Minibinder design against a Sphingomonas DUF6950 domain-containing protein

Target sequence: MTANPDWPDHCADRAAGHVLAASGVDVWAILDAPPPRSWRDAAALYRRHGVRSLSELVSRALGPSLSPLLARRGDIVRRGWALGICAGEVATFFGGNAVSMAEVEEAWRIDDADVIQCKLERAP

Starting binder: MTDEIFEEFADVGDELQKEYKNGEIKDKKEFPEKLIKKLAKIIKKEKGLSKEEKKELIELGTALAFFFISDDPETFSEAHLEFVELVLN

The two are predicted to dock like this:
Amino acid sequence: MTANPDWPDHCADRAAGHVLAASGVDVWAILDAPPPRSWRDAAALYRRHGVRSLSELVSRALGPSLSPLLARRGDIVRRGWALGICAGEVATFFGGNAVSMAEVEEAWRIDDADVIQCKLERAP
Amino acid sequence: MTDEIFEEFADVGDELQKEYKNGEIKDKKEFPEKLIKKLAKIIKKEKGLSKEEKKELIELGTALAFFFISDDPETFSEAHLEFVELVLN
């Protein structure tokens, strides 16, 4: 089955695309799943990894989160159930909204592929 | 959570995907409201669910809605609160 062109854009897919472009890391390969193309696919992904939150899912792909105070430009950020990108003093979200980094709740470092792989090999 | 409830959740998602493909849903901001209303009916129809089991299903449903509609941090917080009210109140 090809990509689903009738799905609306969503922040998880956009975040994955950003990580791939910035670092060459394919987060769906890390999660051992194809990119979800339906709510059914997403539900199966959460069940497969035993996660119940966006924070837990992103951490499974990118390693432990870090304080937003330590975020660098290009890092993935979260506010509530939305993912975005640190742009310095502000974070930009994939719907076009921007907020101060002071309002960001979590961040994940965009490491190159070798660093991500080391983090994954040390995870249980 | 039983496989039947999981399948019912997935079926709702499949239904909304068809509505979007067919042009019946034109604005993705409609998804949270439609999704949570349908999922809430499923949860309320299931007899014997504890309050904790309902909370787990609410969290899963919210996370699934986020996967497809997460452009605006405030919109998802509002949808989650509405979902809680529909299921637990």
């Amino acid at each position: 089955m090809t990509a689903n062109p009738d799905w609306p854009d969503h922040c998880a897919d956009r975040a994955a695309g950003h990580v791939l472009a910035a670092s060459g890391v394919d987060v769906w390969a890390i999660l051992d799943a194809p990119p979800p193309r339906s709510w059914r696919d997403a539900a199966a992904l959460y069940r497969r990894h035993g996660v119940r939150s966006l924070s837990e899912l992103v951490s499974r792909a990118l390693g432990p989160s870090l304080s937003p105070l330590l975020a660098r430009r290009g890092d993935i950020v979260r506010r509530g159930w939305a993912l975005g990108i640190c742009a310095g003093e502000v974070a930009t979200f994939f719907g076009g909204n921007a907020v101060s980094m002071a309002e960001v709740e979590e961040a994940w470092r965009i490491d190159d592929a070798d660093v991500i792989q080391c983090k994954l090999e040390r995870a249980p | 959570m039983t496989d039947e409830i999981f399948e019912e959740f997935a079926d709702v998602g499949d239904e909304l995907q068809k509505e979007y493909k067919n042009g019946e849903i034109k604005d993705k901001k409609e998804f949270p409201e439609k999704l949570i209303k349908k999922l809430a009916k499923i949860i309320k129809k299931e007899k014997g669910l504890s309050k904790e089991e309902k909370k787990e299903l609410i969290e899963l449903g919210t996370a699934l809605a986020f996967f497809f509609i997460s452009d605006d941090p405030e919109t998802f917080s509002e949808a989650h609160l509405e979902f809680v009210e529909l299921v637990l109140n």

All structures and outcomes described here were computed, and none was measured.

1. The first candidate made the replacements G13W, E59Q and F68D in the starting binder. Gly13 and Glu59 grazed target Trp39 and Arg52, respectively, while Phe68 lay against target Trp7, His10 and Trp39. The combination was predicted to impair binding severely, and no reliable complex emerged. Putting a charge in that aromatic cluster was one plausible cause.

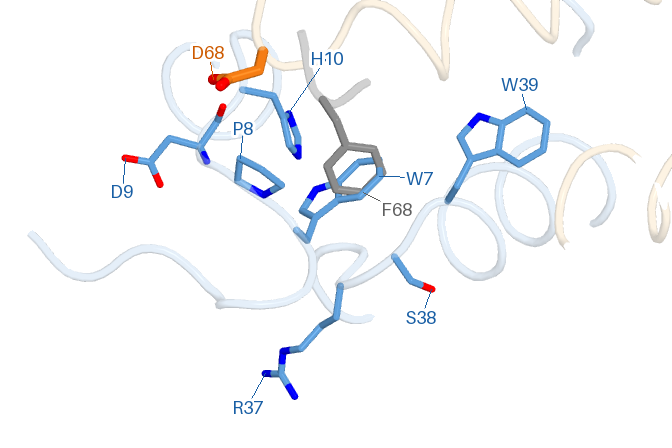
F68D near target Trp7, His10 and Trp39, with the old side chain gray, the new one orange and target residues blue. In every panel, a dashed line is a polar contact in that particular model; the description keeps to bonds found in a majority of the models.

2. D71L and E74K replaced a binder loop aspartate touching target Gly95 and a helix 4 glutamate paired with target Arg79. This candidate was predicted to bind more tightly and became the parent sequence. Leu71 made only glancing contacts and Lys74 none that persisted, but binder Lys28 gained a salt bridge to target Asp9. The benefit may have been indirect.

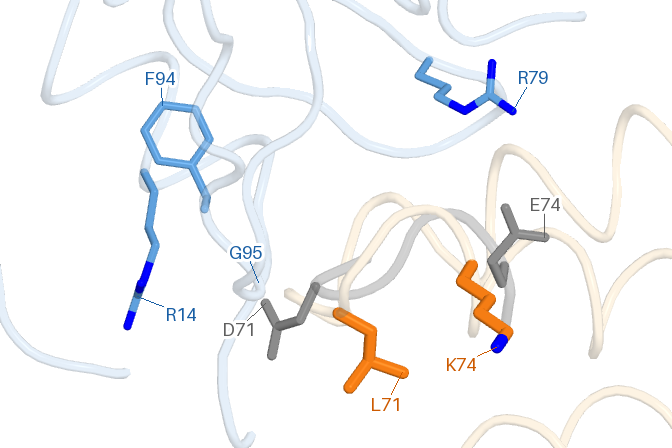
D71L and E74K near target Arg79 and Gly95.

3. Y20N and L39I changed binder Tyr20, which covered target Asp6, Trp7 and Pro8, and Leu39, which met target Trp39. The pair was predicted to diminish binding and was dropped. Asn20 lost contact and Ile39 only brushed the tryptophan, suggesting that both covered less nonpolar surface.

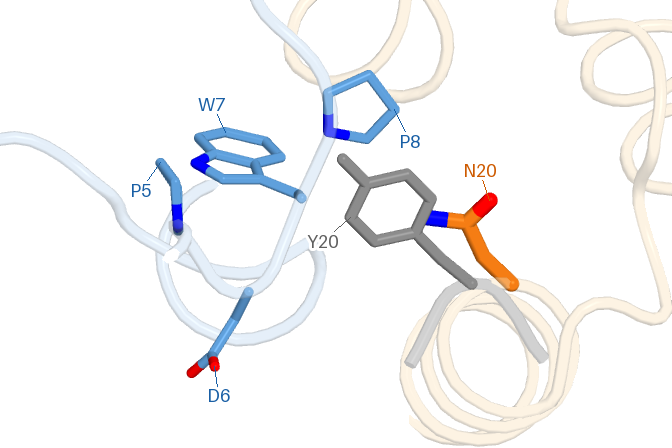
Y20N beside target Asp6, Trp7 and Pro8.

4. Next came K21H, S70D and D72N. Binder Lys21 had paired with target Asp6, Ser70 had hydrogen-bonded to the backbone of target Cys11, and Asp72 to target Asn97. Predicted binding was weaker, with no dependable docking, so the parent stayed. Losing the lysine's charge or placing a carboxylate near target Asp9 could have been responsible.

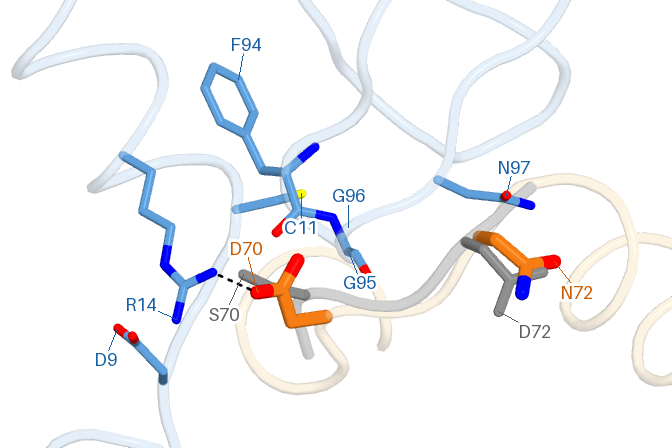
S70D and D72N near target Asp9, Cys11 and Asn97.

5. L60D and T62M altered binder helix 3, where Leu60 skimmed target Tyr46 and Arg52 and Thr62 rested on target Trp81. They were predicted to stabilize the complex, and both were kept. Asp60 formed a salt bridge with Arg52, while Met62 retained the tryptophan contact. An acid probably suited this basic edge better than leucine, though neither replacement was tried alone.

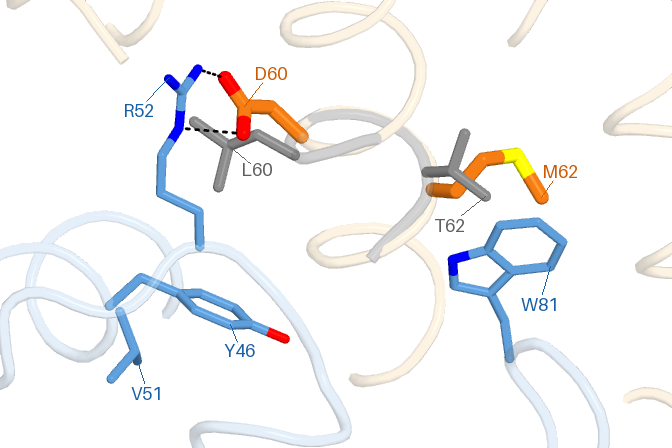
L60D and T62M with target Tyr46, Arg52 and Trp81.

6. D3N, F31S and D60Q were combined. Binder Asp3 and Phe31 lightly touched target Arg47 and Trp7, respectively, and Asp60 held the new salt bridge. The candidate was predicted to bind more weakly and was set aside. Asn3 lost contact, Ser31 remained marginal, and Gln60 only grazed target Arg52. Neutralizing two acids facing arginines likely contributed.

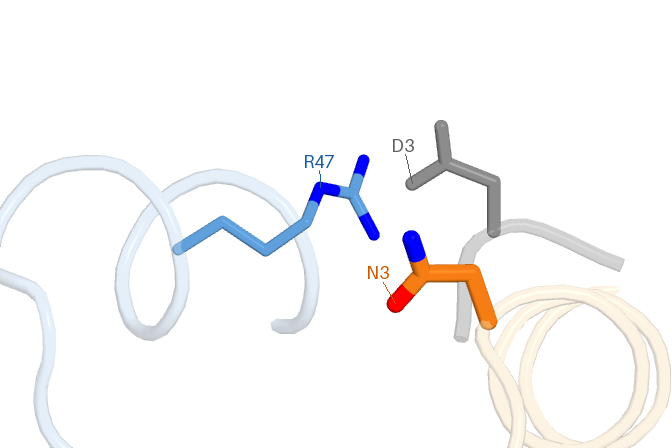
D3N beside target Arg47.

7. A10Y and G13M enlarged two residues in binder helix 1, Ala10 against target Arg40 and Gly13 at the edge of target Trp39. They were predicted to destabilize the complex greatly and were rejected. Tyr10 hydrogen-bonded to target Arg47 and Met13 leaned on Trp39, but binder Leu35 and Leu64 lost contacts. The added bulk may have displaced the neighboring helices.

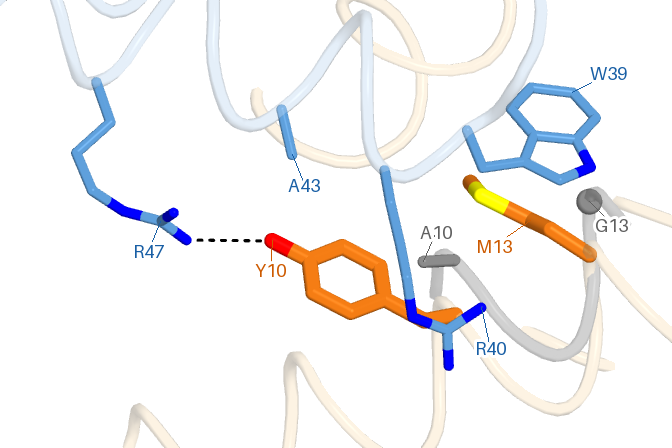
A10Y and G13M near target Trp39, Arg40, Ala43 and Arg47.

8. K21Y and E59P replaced the binder lysine paired with target Asp6 and a glutamate just reaching target Trp81. Predicted binding diminished sharply, leaving no credible bound structure, and the parent stood. Tyrosine could not supply the salt bridge, and proline probably disrupted helix 3.

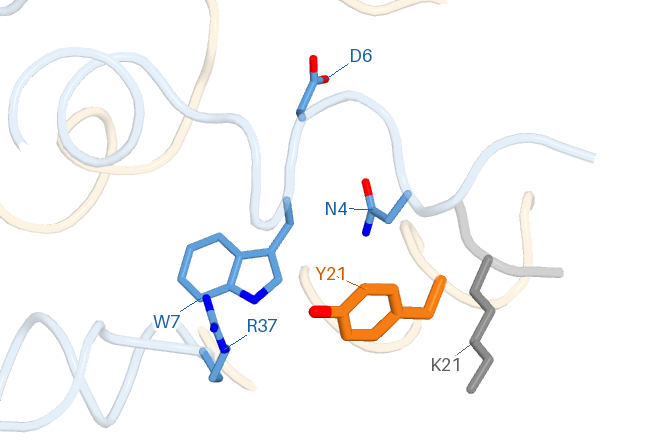
K21Y near target Asp6 and Trp7.

9. D14E and F76V changed binder Asp14, paired with target Arg40, and Phe76, lying over target Trp81 and Ala82. Binding was predicted to stay about the same, so neither was adopted. Glu14 preserved the salt bridge and Val76 still reached Trp81, suggesting that both sites tolerated a size change that kept their chemistry.

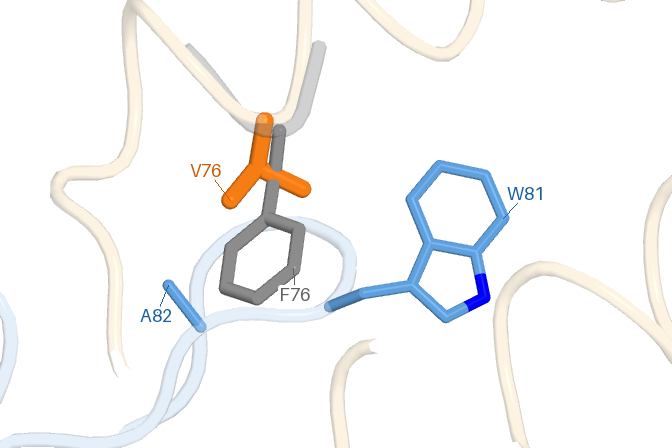
F76V beside target Trp81 and Ala82.

10. A63M and L81K replaced binder Ala63, set against target Tyr46, and Leu81, which had no lasting target contact. This pair was predicted to boost binding and joined the parent sequence. Met63 reached target Tyr46, Ser53, Leu54 and Leu57, while Lys81 stayed out of the interface. The methionine likely filled space that alanine had left empty, although an indirect effect of Lys81 remained possible.

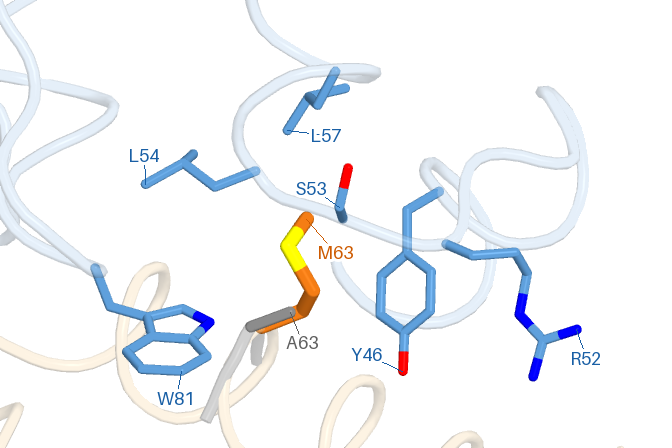
A63M among target Tyr46, Ser53, Leu54 and Leu57.

11. F6L, E7D and F66G each shortened a binder side chain. Phe6 had contacted target Ala43, Ala44 and Arg47, Glu7 had paired with target Arg40, and Phe66 had met target Cys11, Ala12, Leu54 and Leu83. Together they were predicted to improve binding, giving a new parent. Leu6 kept Ala43, Asp7 bridged both arginines, and Gly66 made only faint contact. The extra salt bridge may have helped, or the smaller residues may have let the helices settle closer.

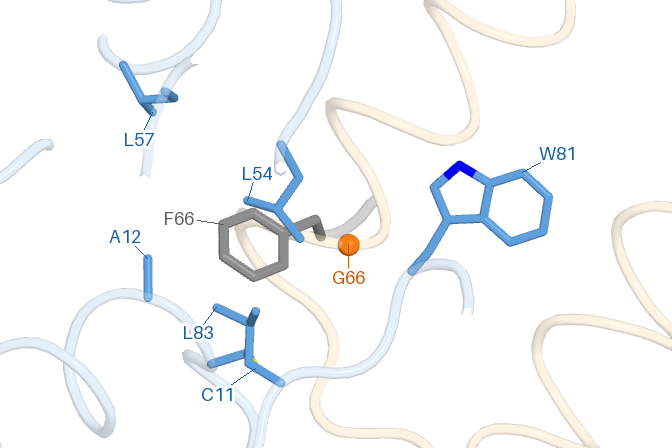
F66G near target Cys11, Ala12, Leu54 and Leu83.

12. G13M and M63S changed binder Gly13, at the rim of target Trp39, and Met63, against target Tyr46, Arg52 and Ser53. The candidate was predicted to bind more weakly and was discarded. Ser63 kept a backbone hydrogen bond to Tyr46 but no longer packed against it, consistent with a need for bulk there. Met13 touched Trp39, possibly at the cost of the hydrogen bond from binder Gln17 to that residue.

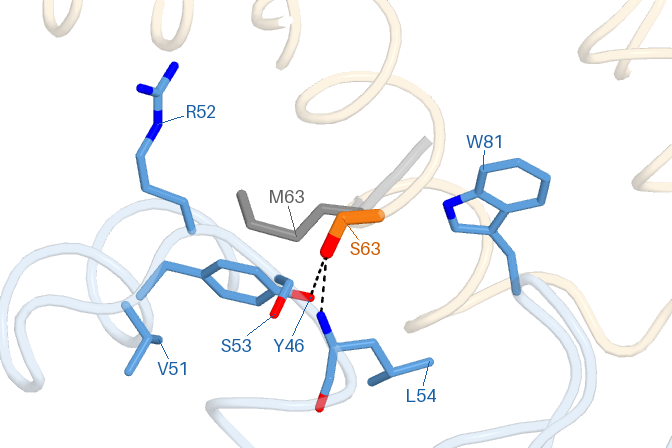
M63S near target Tyr46, Arg52 and Ser53.

13. A10Y was paired with F67D. Binder Ala10 touched target Trp39 and Arg40, while Phe67 occupied a pocket of target Ala12, Trp28, Pro36, Ala42, Leu45, Tyr46 and Leu57. These replacements were predicted to impair binding heavily and were not kept. Asp67 hydrogen-bonded to Tyr46 but left much of the pocket, where burying a charge would be costly. Tyr10 reached target Ala43 and may have crowded binder Asp7, which lost its salt bridge to target Arg47.

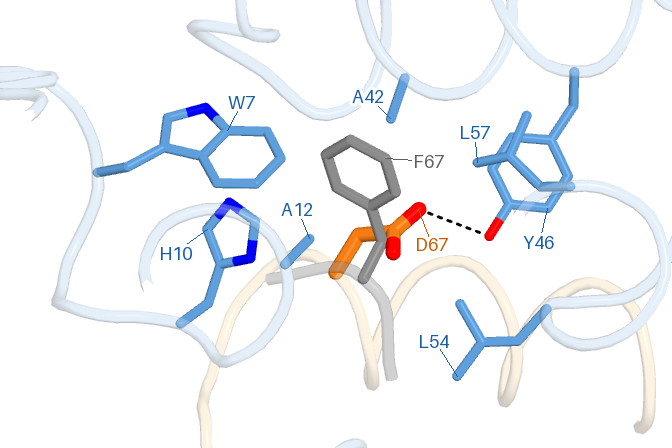
F67D among target Ala12, Ala42, Tyr46 and Leu57.

14. D7S and F76E replaced binder Asp7, bridging target Arg40 and Arg47, and Phe76, over target Trp81 and Ala82. The complex was predicted to be strongly destabilized, and the parent remained. Ser7 lost both salt bridges. Glu76 gained one with target Arg79, apparently too little to offset those losses and the missing nonpolar ring.

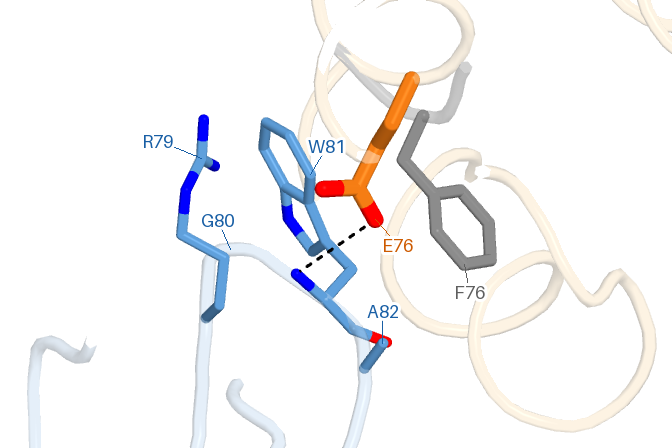
F76E near target Arg79, Trp81 and Ala82.

15. D14Q and I69H altered two binder residues touching target Trp39, with Asp14 also hydrogen-bonding to the backbone of Trp39 and Arg40. They were predicted to diminish binding and were dropped. His69 still met the tryptophan, but Gln14 kept only the Trp39 hydrogen bond. Since glutamate had been tolerated at position 14, the lost charge may have mattered.

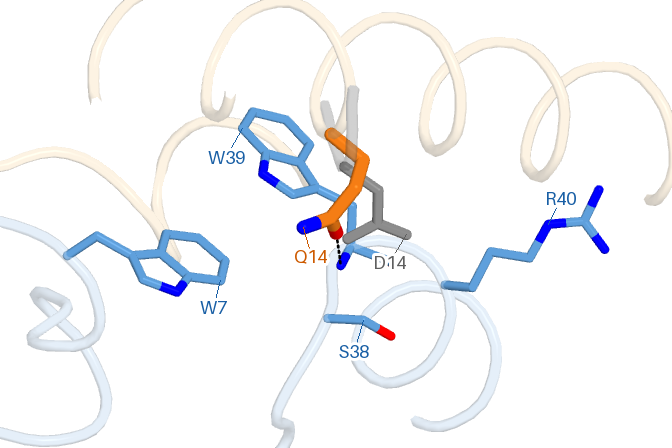
D14Q beside target Ser38, Trp39 and Arg40.

16. F31L and F76H replaced binder phenylalanines, the first against target Trp7 and Trp39, the second against target Trp81 and Ala82. This candidate was predicted to bind far more weakly and was rejected. Leu31 lost contact, and binder Tyr20 slipped off Trp7. His76 kept both neighbors, but the earlier tolerance of valine hinted that this site preferred a nonpolar group to a polar ring.

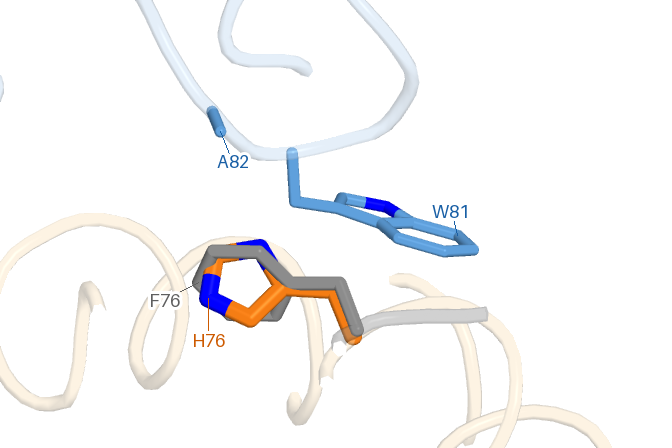
F76H beside target Trp81 and Ala82.

17. A10G, F67M and D72S changed binder Ala10 on target Trp39 and Arg40, Phe67 in its pocket, and Asp72 on target Asn97. The set was predicted to impair binding, so the parent stayed. Gly10 and Ser72 made only light contacts, and Met67 packed against just target Ala42 and Tyr46. Even a hydrophobic substitute seemed to underfill the pocket.

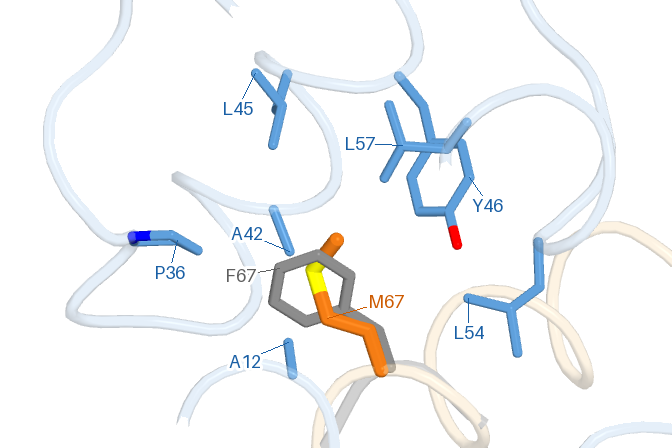
F67M among target Ala42, Leu45, Tyr46 and Leu57.

18. L6I and D72N replaced binder Leu6, against target Ala43, and Asp72, against target Asn97. Predicted binding was essentially unchanged, and neither was carried forward. Ile6 touched the target more lightly and Asn72 kept its contact. Position 72 thus appeared not to need a charge, pointing to the other replacements in candidate 4.

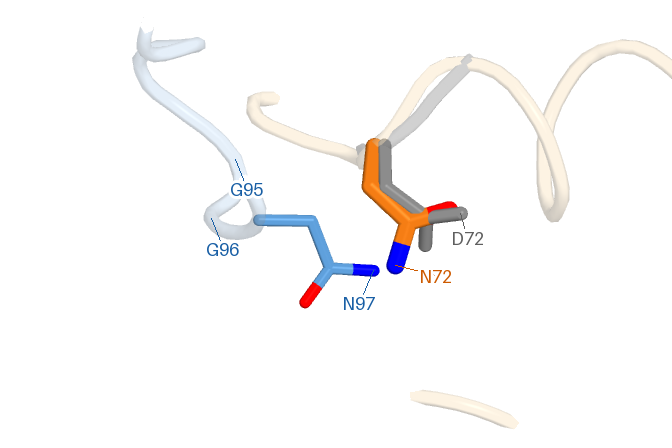
D72N near target Gly95, Gly96 and Asn97.

Candidate 11 was the best overall, carrying F6L, E7D, L60D, T62M, A63M, F66G, D71L, E74K and L81K. It had a confidently modelled interface and was predicted to bind far more tightly than the starting design.

Final binder: MTDEILDEFADVGDELQKEYKNGEIKDKKEFPEKLIKKLAKIIKKEKGLSKEEKKELIEDGMMLAGFFISLDPKTFSEAHKEFVELVLN

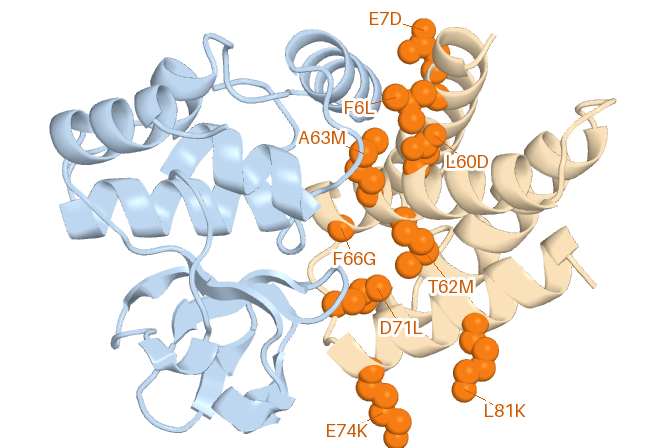
The final complex, with the target pale blue, the binder pale orange and side chains that differ from the start as orange spheres.

The predictions favored a hydrophobic center flanked by acids, although every candidate combined replacements, so individual preferences remained inferences. At the center, binder Phe67 filled the pocket around target Ala42 and Tyr46, supported by Leu64 and a long nonpolar residue at position 63. Binder Tyr20, Phe31 and Phe68 covered the region around target Trp7 and Trp39, and a nonpolar residue at position 76 suited target Trp81. Acids at binder positions 3, 7, 11 and 14 complemented target Arg40 and Arg47, and those at 56 and 60 met target Arg52. Binder Lys28 paired with target Asp9, and Lys21 appeared worth keeping near target Asp6.

The predictions disfavored bulky residues at binder positions 10 and 13, acids at 67 and 68, polar groups at 76, proline within helix 3, and removal of the acids at 7, 14 and 60. Extra contacts alone did not mean tighter predicted binding, since several rejected candidates gained hydrogen bonds or salt bridges while losing packing elsewhere.